The target was the FAS1-like dehydratase domain-containing protein from Streptomyces.

Target sequence: MSVPGEEDGRRAVFGPYVVEREKIREFAAAVGTADPAHTDPAAARALGHPDVLAPPTYLAVLAIRAEERLLRDLGAPADGAGTIHREERFVHHRPAYAGDELLVTVRLKDASRRAGREVVVLESAFRAADGSPVSTVTSTLLLPDRRGNDDKS

Starting minibinder sequence: MSKKEEYAKAFREALKKNPSTVKLPGDKKILLKEFLKIPASLILNKKYEISITSEAVKQLIKLAKEFV

In silico complex, binder last:
Amino acid sequence: MSVPGEEDGRRAVFGPYVVEREKIREFAAAVGTADPAHTDPAAARALGHPDVLAPPTYLAVLAIRAEERLLRDLGAPADGAGTIHREERFVHHRPAYAGDELLVTVRLKDASRRAGREVVVLESAFRAADGSPVSTVTSTLLLPDRRGNDDKS
Amino acid sequence: MSKKEEYAKAFREALKKNPSTVKLPGDKKILLKEFLKIPASLILNKKYEISITSEAVKQLIKLAKEFV
Repeated sequence: MSVPGEEDGRRAVFGPYVVEREKIREFAAAVGTADPAHTDPAAARALGHPDVLAPPTYLAVLAIRAEERLLRDLGAPADGAGTIHREERFVHHRPAYAGDELLVTVRLKDASRRAGREVVVLESAFRAADGSPVSTVTSTLLLPDRRGNDDKS
Repeated sequence: MSKKEEYAKAFREALKKNPSTVKLPGDKKILLKEFLKIPASLILNKKYEISITSEAVKQLIKLAKEFV
């Protein structure tokens, strides 16, 4: 069981996370997609998909769970308080479909400091049960200011 | 209005102001708001990339947290 960068605590594997039909439907409505392939299995199958598909930004939901678990081990607040997403990048190899059970490997790709605050880049690589890649979600995060520990500004 | 509805509205409004983009095969690029109108057949078995920044990413994350 070998993967690039498997050697330390800068990565973790979580899941399986189930891609849920009702969450897809609600999320699709929220982000404003009109495509019936997100809500109607027959419409999705007519277009060549095996089932309803998640909207292109849906995996942010699952990535947030995985990111918060890894960040907790890095000393960040449990609920992500004070953490600001600067960028969210998605690379999709295929859609996530209702009923998919996804494993996610989240890893710290980069950490630096800007203006006294820590900026980290986290990569969440989602894979299907058969090991094939589905999507990668990369988040650039501005972490909470540690100035509170010094009581100085 | 629920938090989900509030954040969703803010996200859609942010997409009008912030040109988040989708990169398709062949180095083709379109706006995310226009991509969301495209039939799903265009993404079957295709690799594509989305980059979201500024106010749009803030509202997306707020919305996504309501689904966690």

Every structure and binding effect described here was predicted by computation, not measured.

## Variant 1: A64Q

A64, in the binder's fourth helix, rested against target A60 and V61. With glutamine there, predicted binding was reduced. Q64 hydrogen-bonded to the backbone of target V61, but binder L60 lost contact with target F90, suggesting that the longer side chain unsettled the helix. The starting design remained the parent sequence.

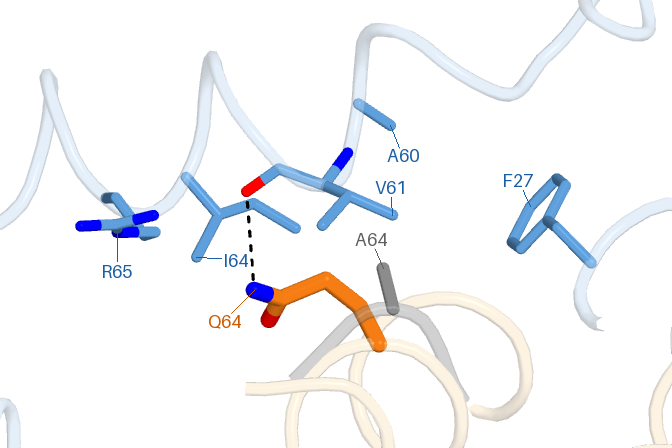
A64Q near target A60, V61 and I64, with the old side chain gray, the new one orange and target residues blue. Only one of the repeated predictions is pictured each time, with dashes for its possible hydrogen bonds; some don't hold up in repeat predictions, and the text doesn't count them.

## Variant 2: P39K

P39, in a binder loop, only grazed target D35. Lysine left predicted binding essentially unchanged and was not kept. Despite its complementary charge, K39 stayed at the fringe of D35 and formed no salt bridge.

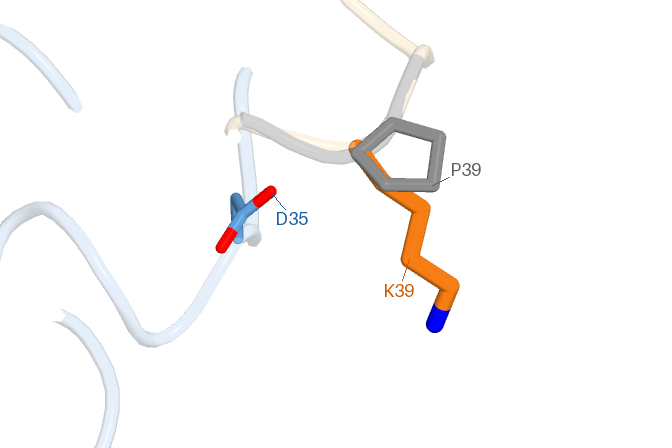
P39K beside target D35.

## Variant 3: L44M/N45K/L60F

In the binder's third helix, L44 lay against target G48 and H49, and N45 brushed target H93. In the fourth, L60 contacted target T57 and F90. Computed binding went up, and this variant became the parent sequence.

M44 now met target P56 and P95, while K45 skimmed target H49. F60 retained the leucine's partners and added target F27 and A60. Its ring plausibly filled this largely hydrophobic site better, although no single substitution could be credited.

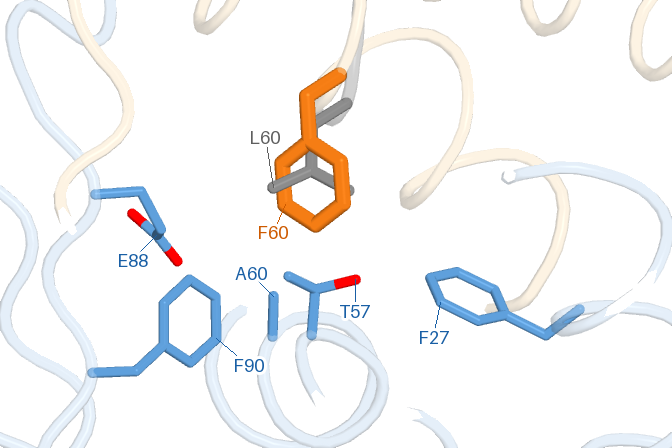
L60F among target F27, T57, A60, E88 and F90.

## Variant 4: F67I

Near the binder's C-terminus, F67 lay against target E26, F27, A30 and V61, and its backbone hydrogen-bonded to target K23. Isoleucine was predicted to be highly damaging and was rejected. I67 preserved the hydrogen bond but no longer reached A30 or V61, probably because a short, branched side chain could not span the surface covered by the ring.

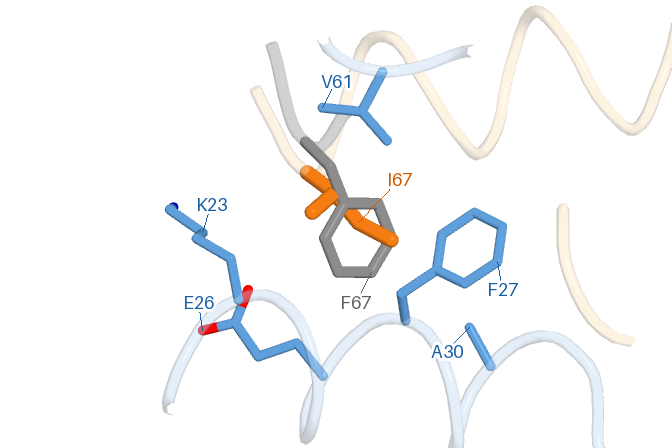
F67I with target K23, E26, F27, A30 and V61.

## Variant 5: A10E/F35I/T53S

Binder A10, in the first helix, had no persistent target contact. F35, in the second, sat against target P56, and loop residue T53 against target E87. The combination ranked lower and was dropped.

E10 stayed clear of the target, I35 still met P56, and S53 only grazed target R86 and E87. Smaller side chains at 35 and 53 may have loosened the fit, but their effects were not separated.

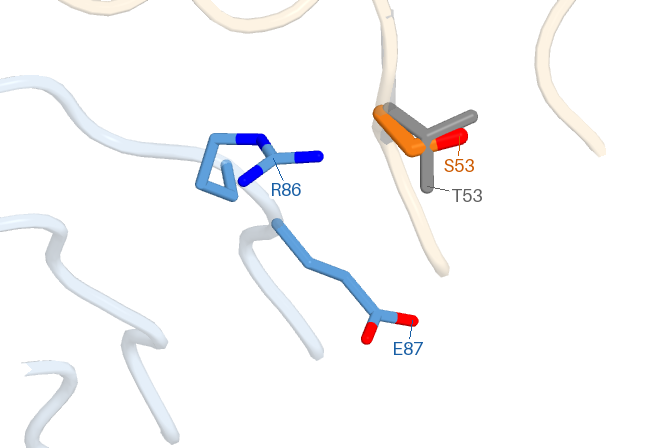
T53S beside target R86 and E87.

## Variant 6: A64E

In the current parent sequence, A64 made only glancing contact with target F27, V61 and I64. Computed binding fell sharply with glutamate, so alanine stayed. E64 hardly engaged target K23 or R65, while binder F67 lost its hydrogen bond to K23 and binder V68 left target V61 and R65. As with glutamine, a long polar side chain seemed a poor fit facing this nonpolar surface.

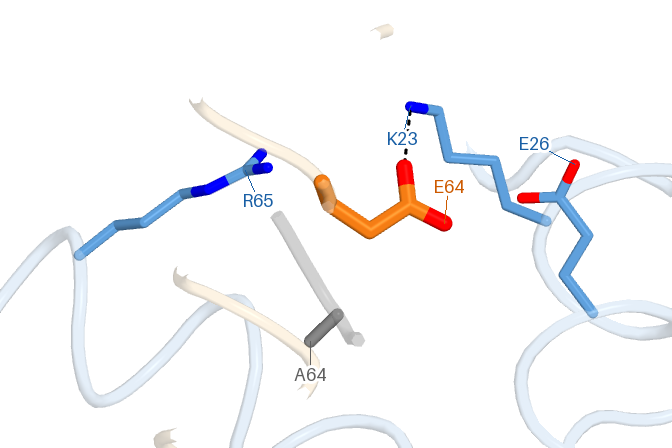
A64E near target K23, E26 and R65, with the old binder superimposed on the new pose.

## Variant 7: Y48F

Y48, in the binder's third strand, contacted target P56 and H92 and paired with H92 through a backbone hydrogen bond. Phenylalanine was predicted to be tolerated, without advantage, and was not adopted. F48 preserved these interactions, suggesting that the hydroxyl contributed little.

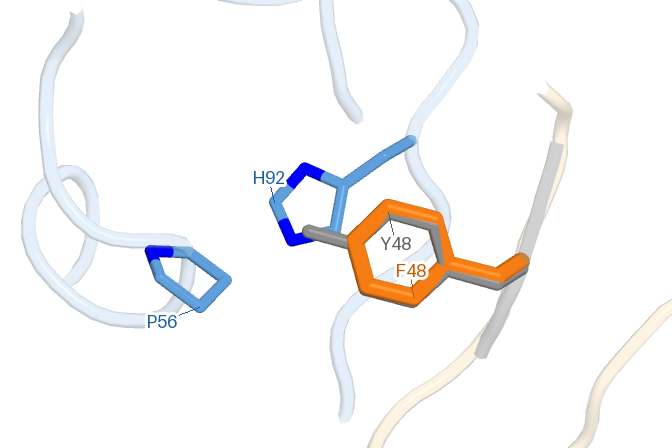
Y48F against target P56 and H92.

## Variant 8: F67Q

Glutamine replaced the binder ring that covered target E26, F27, A30 and V61. Predicted binding was reduced, and the parent sequence stood. Q67 still reached F27 and V61 but lost the other contacts, including the backbone hydrogen bond to target K23. A flexible amide was probably a poor substitute for a broad nonpolar face.

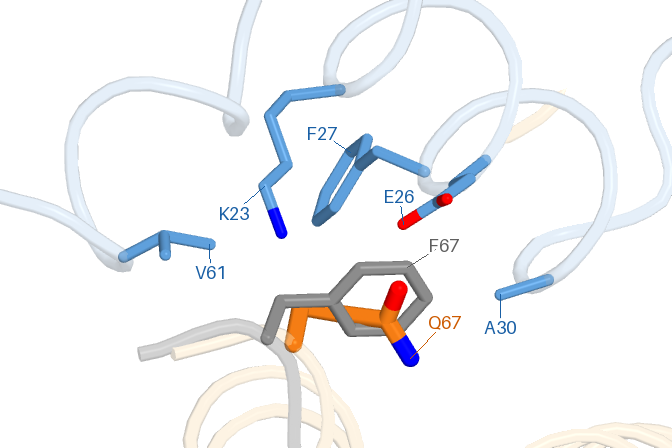
F67Q among target K23, E26, F27, A30 and V61.

## Variant 9: A40T

A40, in the binder's third helix, hydrogen-bonded through its backbone to target D35. Threonine improved predicted binding and entered the parent sequence. T40 kept that bond and added one to target H38, which binder M44 now also contacted. The small hydroxyl-bearing side chain probably supplied a polar partner that alanine could not.

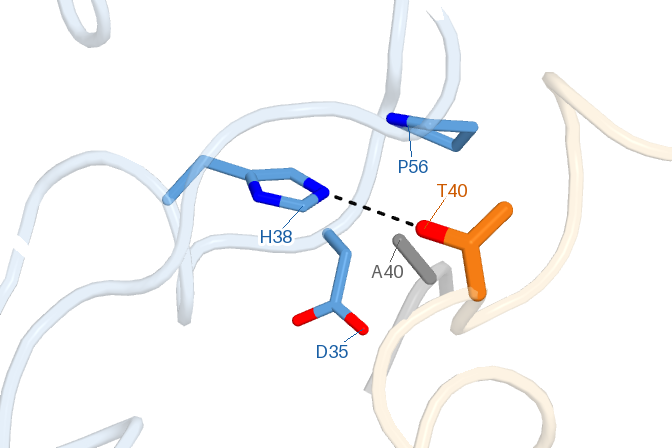
A40T with target D35, H38 and P56.

## Variant 10: V57I

V57, in the binder's fourth helix, lay along the target strand from H85 to E88. The isoleucine variant ranked lower and was set aside. I57 touched the same residues, so local contacts did not explain the decline. Farther away, binder M44 lost target H38, perhaps reflecting a small shift of the whole binder.

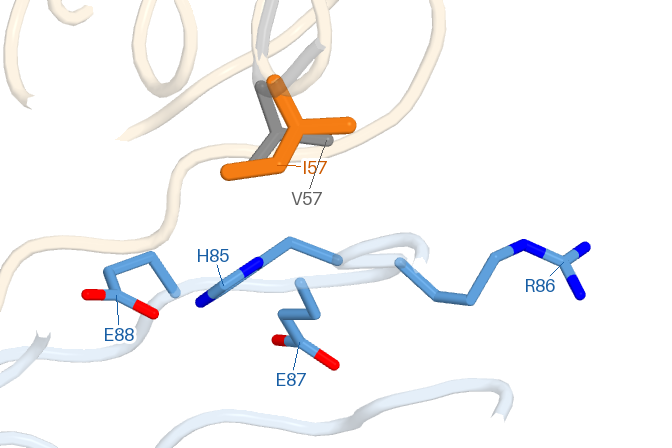
V57I along target H85, R86, E87 and E88.

## Variant 11: F60K

Binder F60 nestled among target F27, T57, A60 and F90. Lysine was predicted to be severely damaging and was discarded. K60 formed a salt bridge with target E88 and still met T57 and F90, but gave up F27 and A60. The ion pair apparently could not repay the lost packing and the cost of placing a charge in a hydrophobic site.

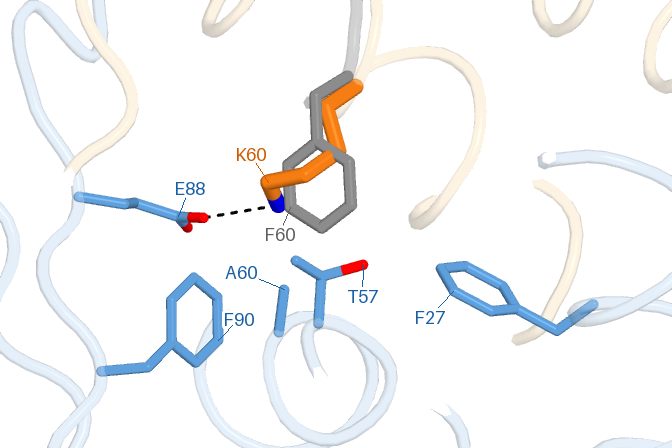
F60K with target F27, T57, A60, E88 and F90.

## Variant 12: T40P/M44L/I52L

Binder T40 hydrogen-bonded to target D35 and H38, and M44 contacted target H38, L53 and P56. In the binder's third strand, I52 paired with the backbone of target E88 and touched target F90. Computed binding went down, and none of the substitutions was retained.

L52 maintained the pairing, but L44 merely brushed target P95. P40 settled against target D35, A37, L47 and L53 and hydrogen-bonded to target H49 through its backbone. Lacking both an amide hydrogen and a hydroxyl, it lost threonine's bonds. Changes at 40 and 44 were plausible causes, though neither was isolated.

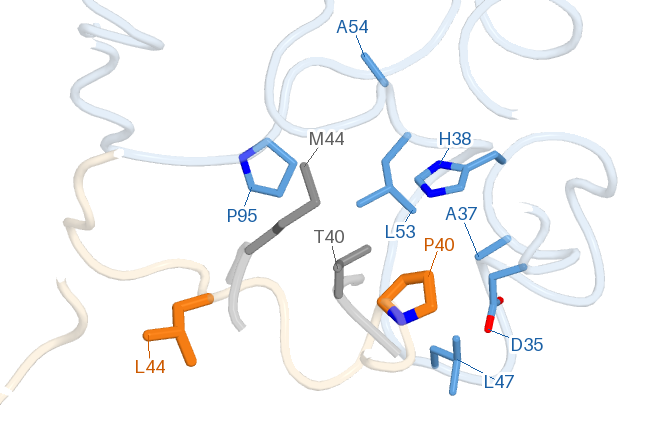
T40P and M44L near target D35, A37, H38, L47, L53 and P95.

## Variant 13: K47Q

Binder loop residue K47 leaned on target H93. With glutamine, predicted binding was about the same, and lysine was retained. Q47 hydrogen-bonded to H93, apparently an even trade for the earlier packing.

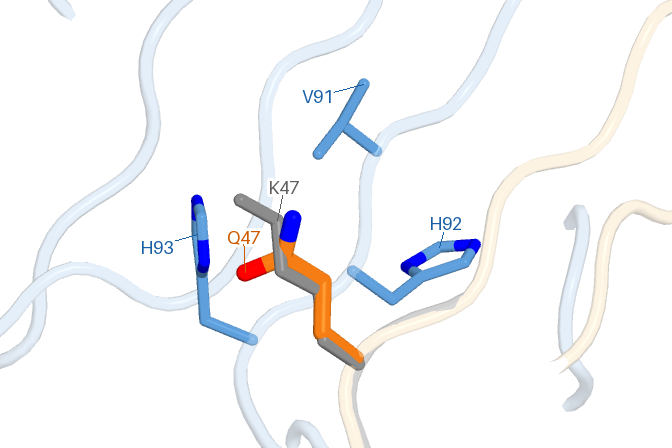
K47Q beside target V91, H92 and H93.

## Variant 14: F67D

Binder F67, spanning target E26, F27, A30 and V61, was exchanged for aspartate. This variant ranked below the parent sequence and was not pursued. D67 packed only against V61 and brought a negative charge near E26, while binder K4 lost its packing against E26. Repulsion probably compounded the loss of the ring, although the contacts did not explain why isoleucine had fared worse still.

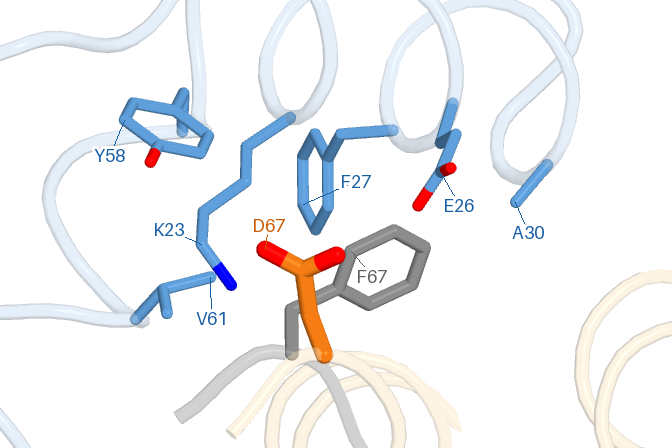
D67 in place of F67, near target K23, E26, F27, A30 and V61.

## Variant 15: Y48R

Binder Y48 now rested on target H92, alongside their backbone pairing. Arginine greatly reduced predicted binding and was rejected. R48 kept the pairing but lost the side-chain contact, and binder L36 and S41 lost backbone hydrogen bonds to target A34 and D35, respectively. Since phenylalanine had been tolerated, the aromatic ring probably helped seat this region.

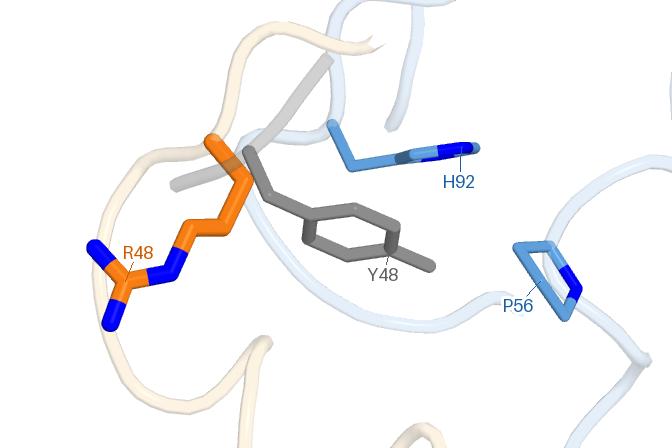
Y48R near target P56 and H92.

## Variant 16: I38G

I38, in a binder loop, made only marginal contact with target D35. Glycine was predicted to be advantageous and was carried forward. G38 remained just as marginal and binder L42 lost contact with target L47, so the contacts did not explain the gain. Glycine may have eased the turn into the third helix.

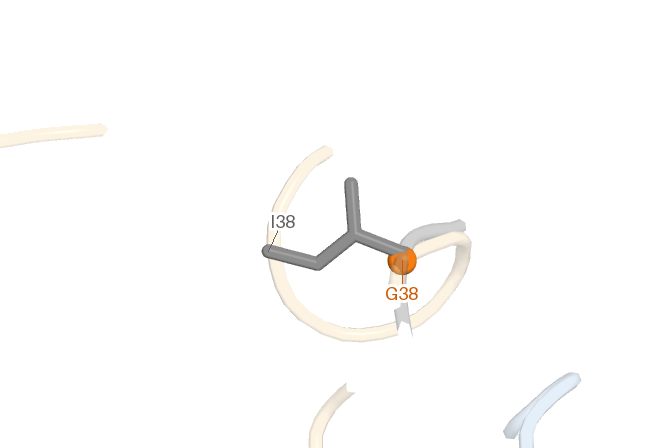
I38G, with no target residue close enough to be drawn.

## The final design and the target's preferences

Variant 16 was the best overall. It carried I38G/A40T/L44M/N45K/L60F, had a confidently modelled interface, and ranked far above the starting design in predicted binding.

Final sequence: MSKKEEYAKAFREALKKNPSTVKLPGDKKILLKEFLKGPTSLIMKKKYEISITSEAVKQFIKLAKEFV

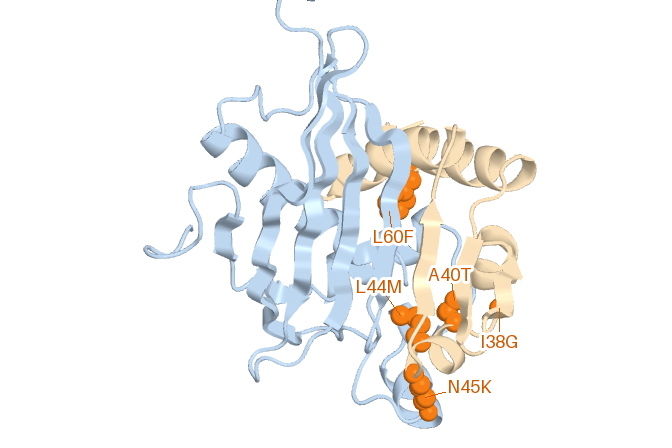
The final complex, with the target pale blue, the binder pale orange and side chains differing from the start shown as orange spheres.

The predictions favored aromatic side chains at three binder positions: phenylalanine at 60, between target F27 and F90; phenylalanine at 67, across target E26, F27, A30 and V61; and tyrosine or phenylalanine at 48, against target H92. Backbone pairing of binder 48, 50 and 52 with target H92, F90 and E88 also carried the modelled interface.

Around target D35 and H38, they favored a small hydrogen-bonding threonine at binder 40, with glycine in the preceding loop at 38. Methionine at 44 fitted against target H38, L53 and P56, though it was never tested alone. Binder positions 39 and 47 accepted the polar replacements tried.

The changes to avoid, according to the predictions, were replacing the aromatic rings with charged or smaller side chains, enlarging binder V57, and putting long polar residues in place of binder A64, even when they offered a new hydrogen bond.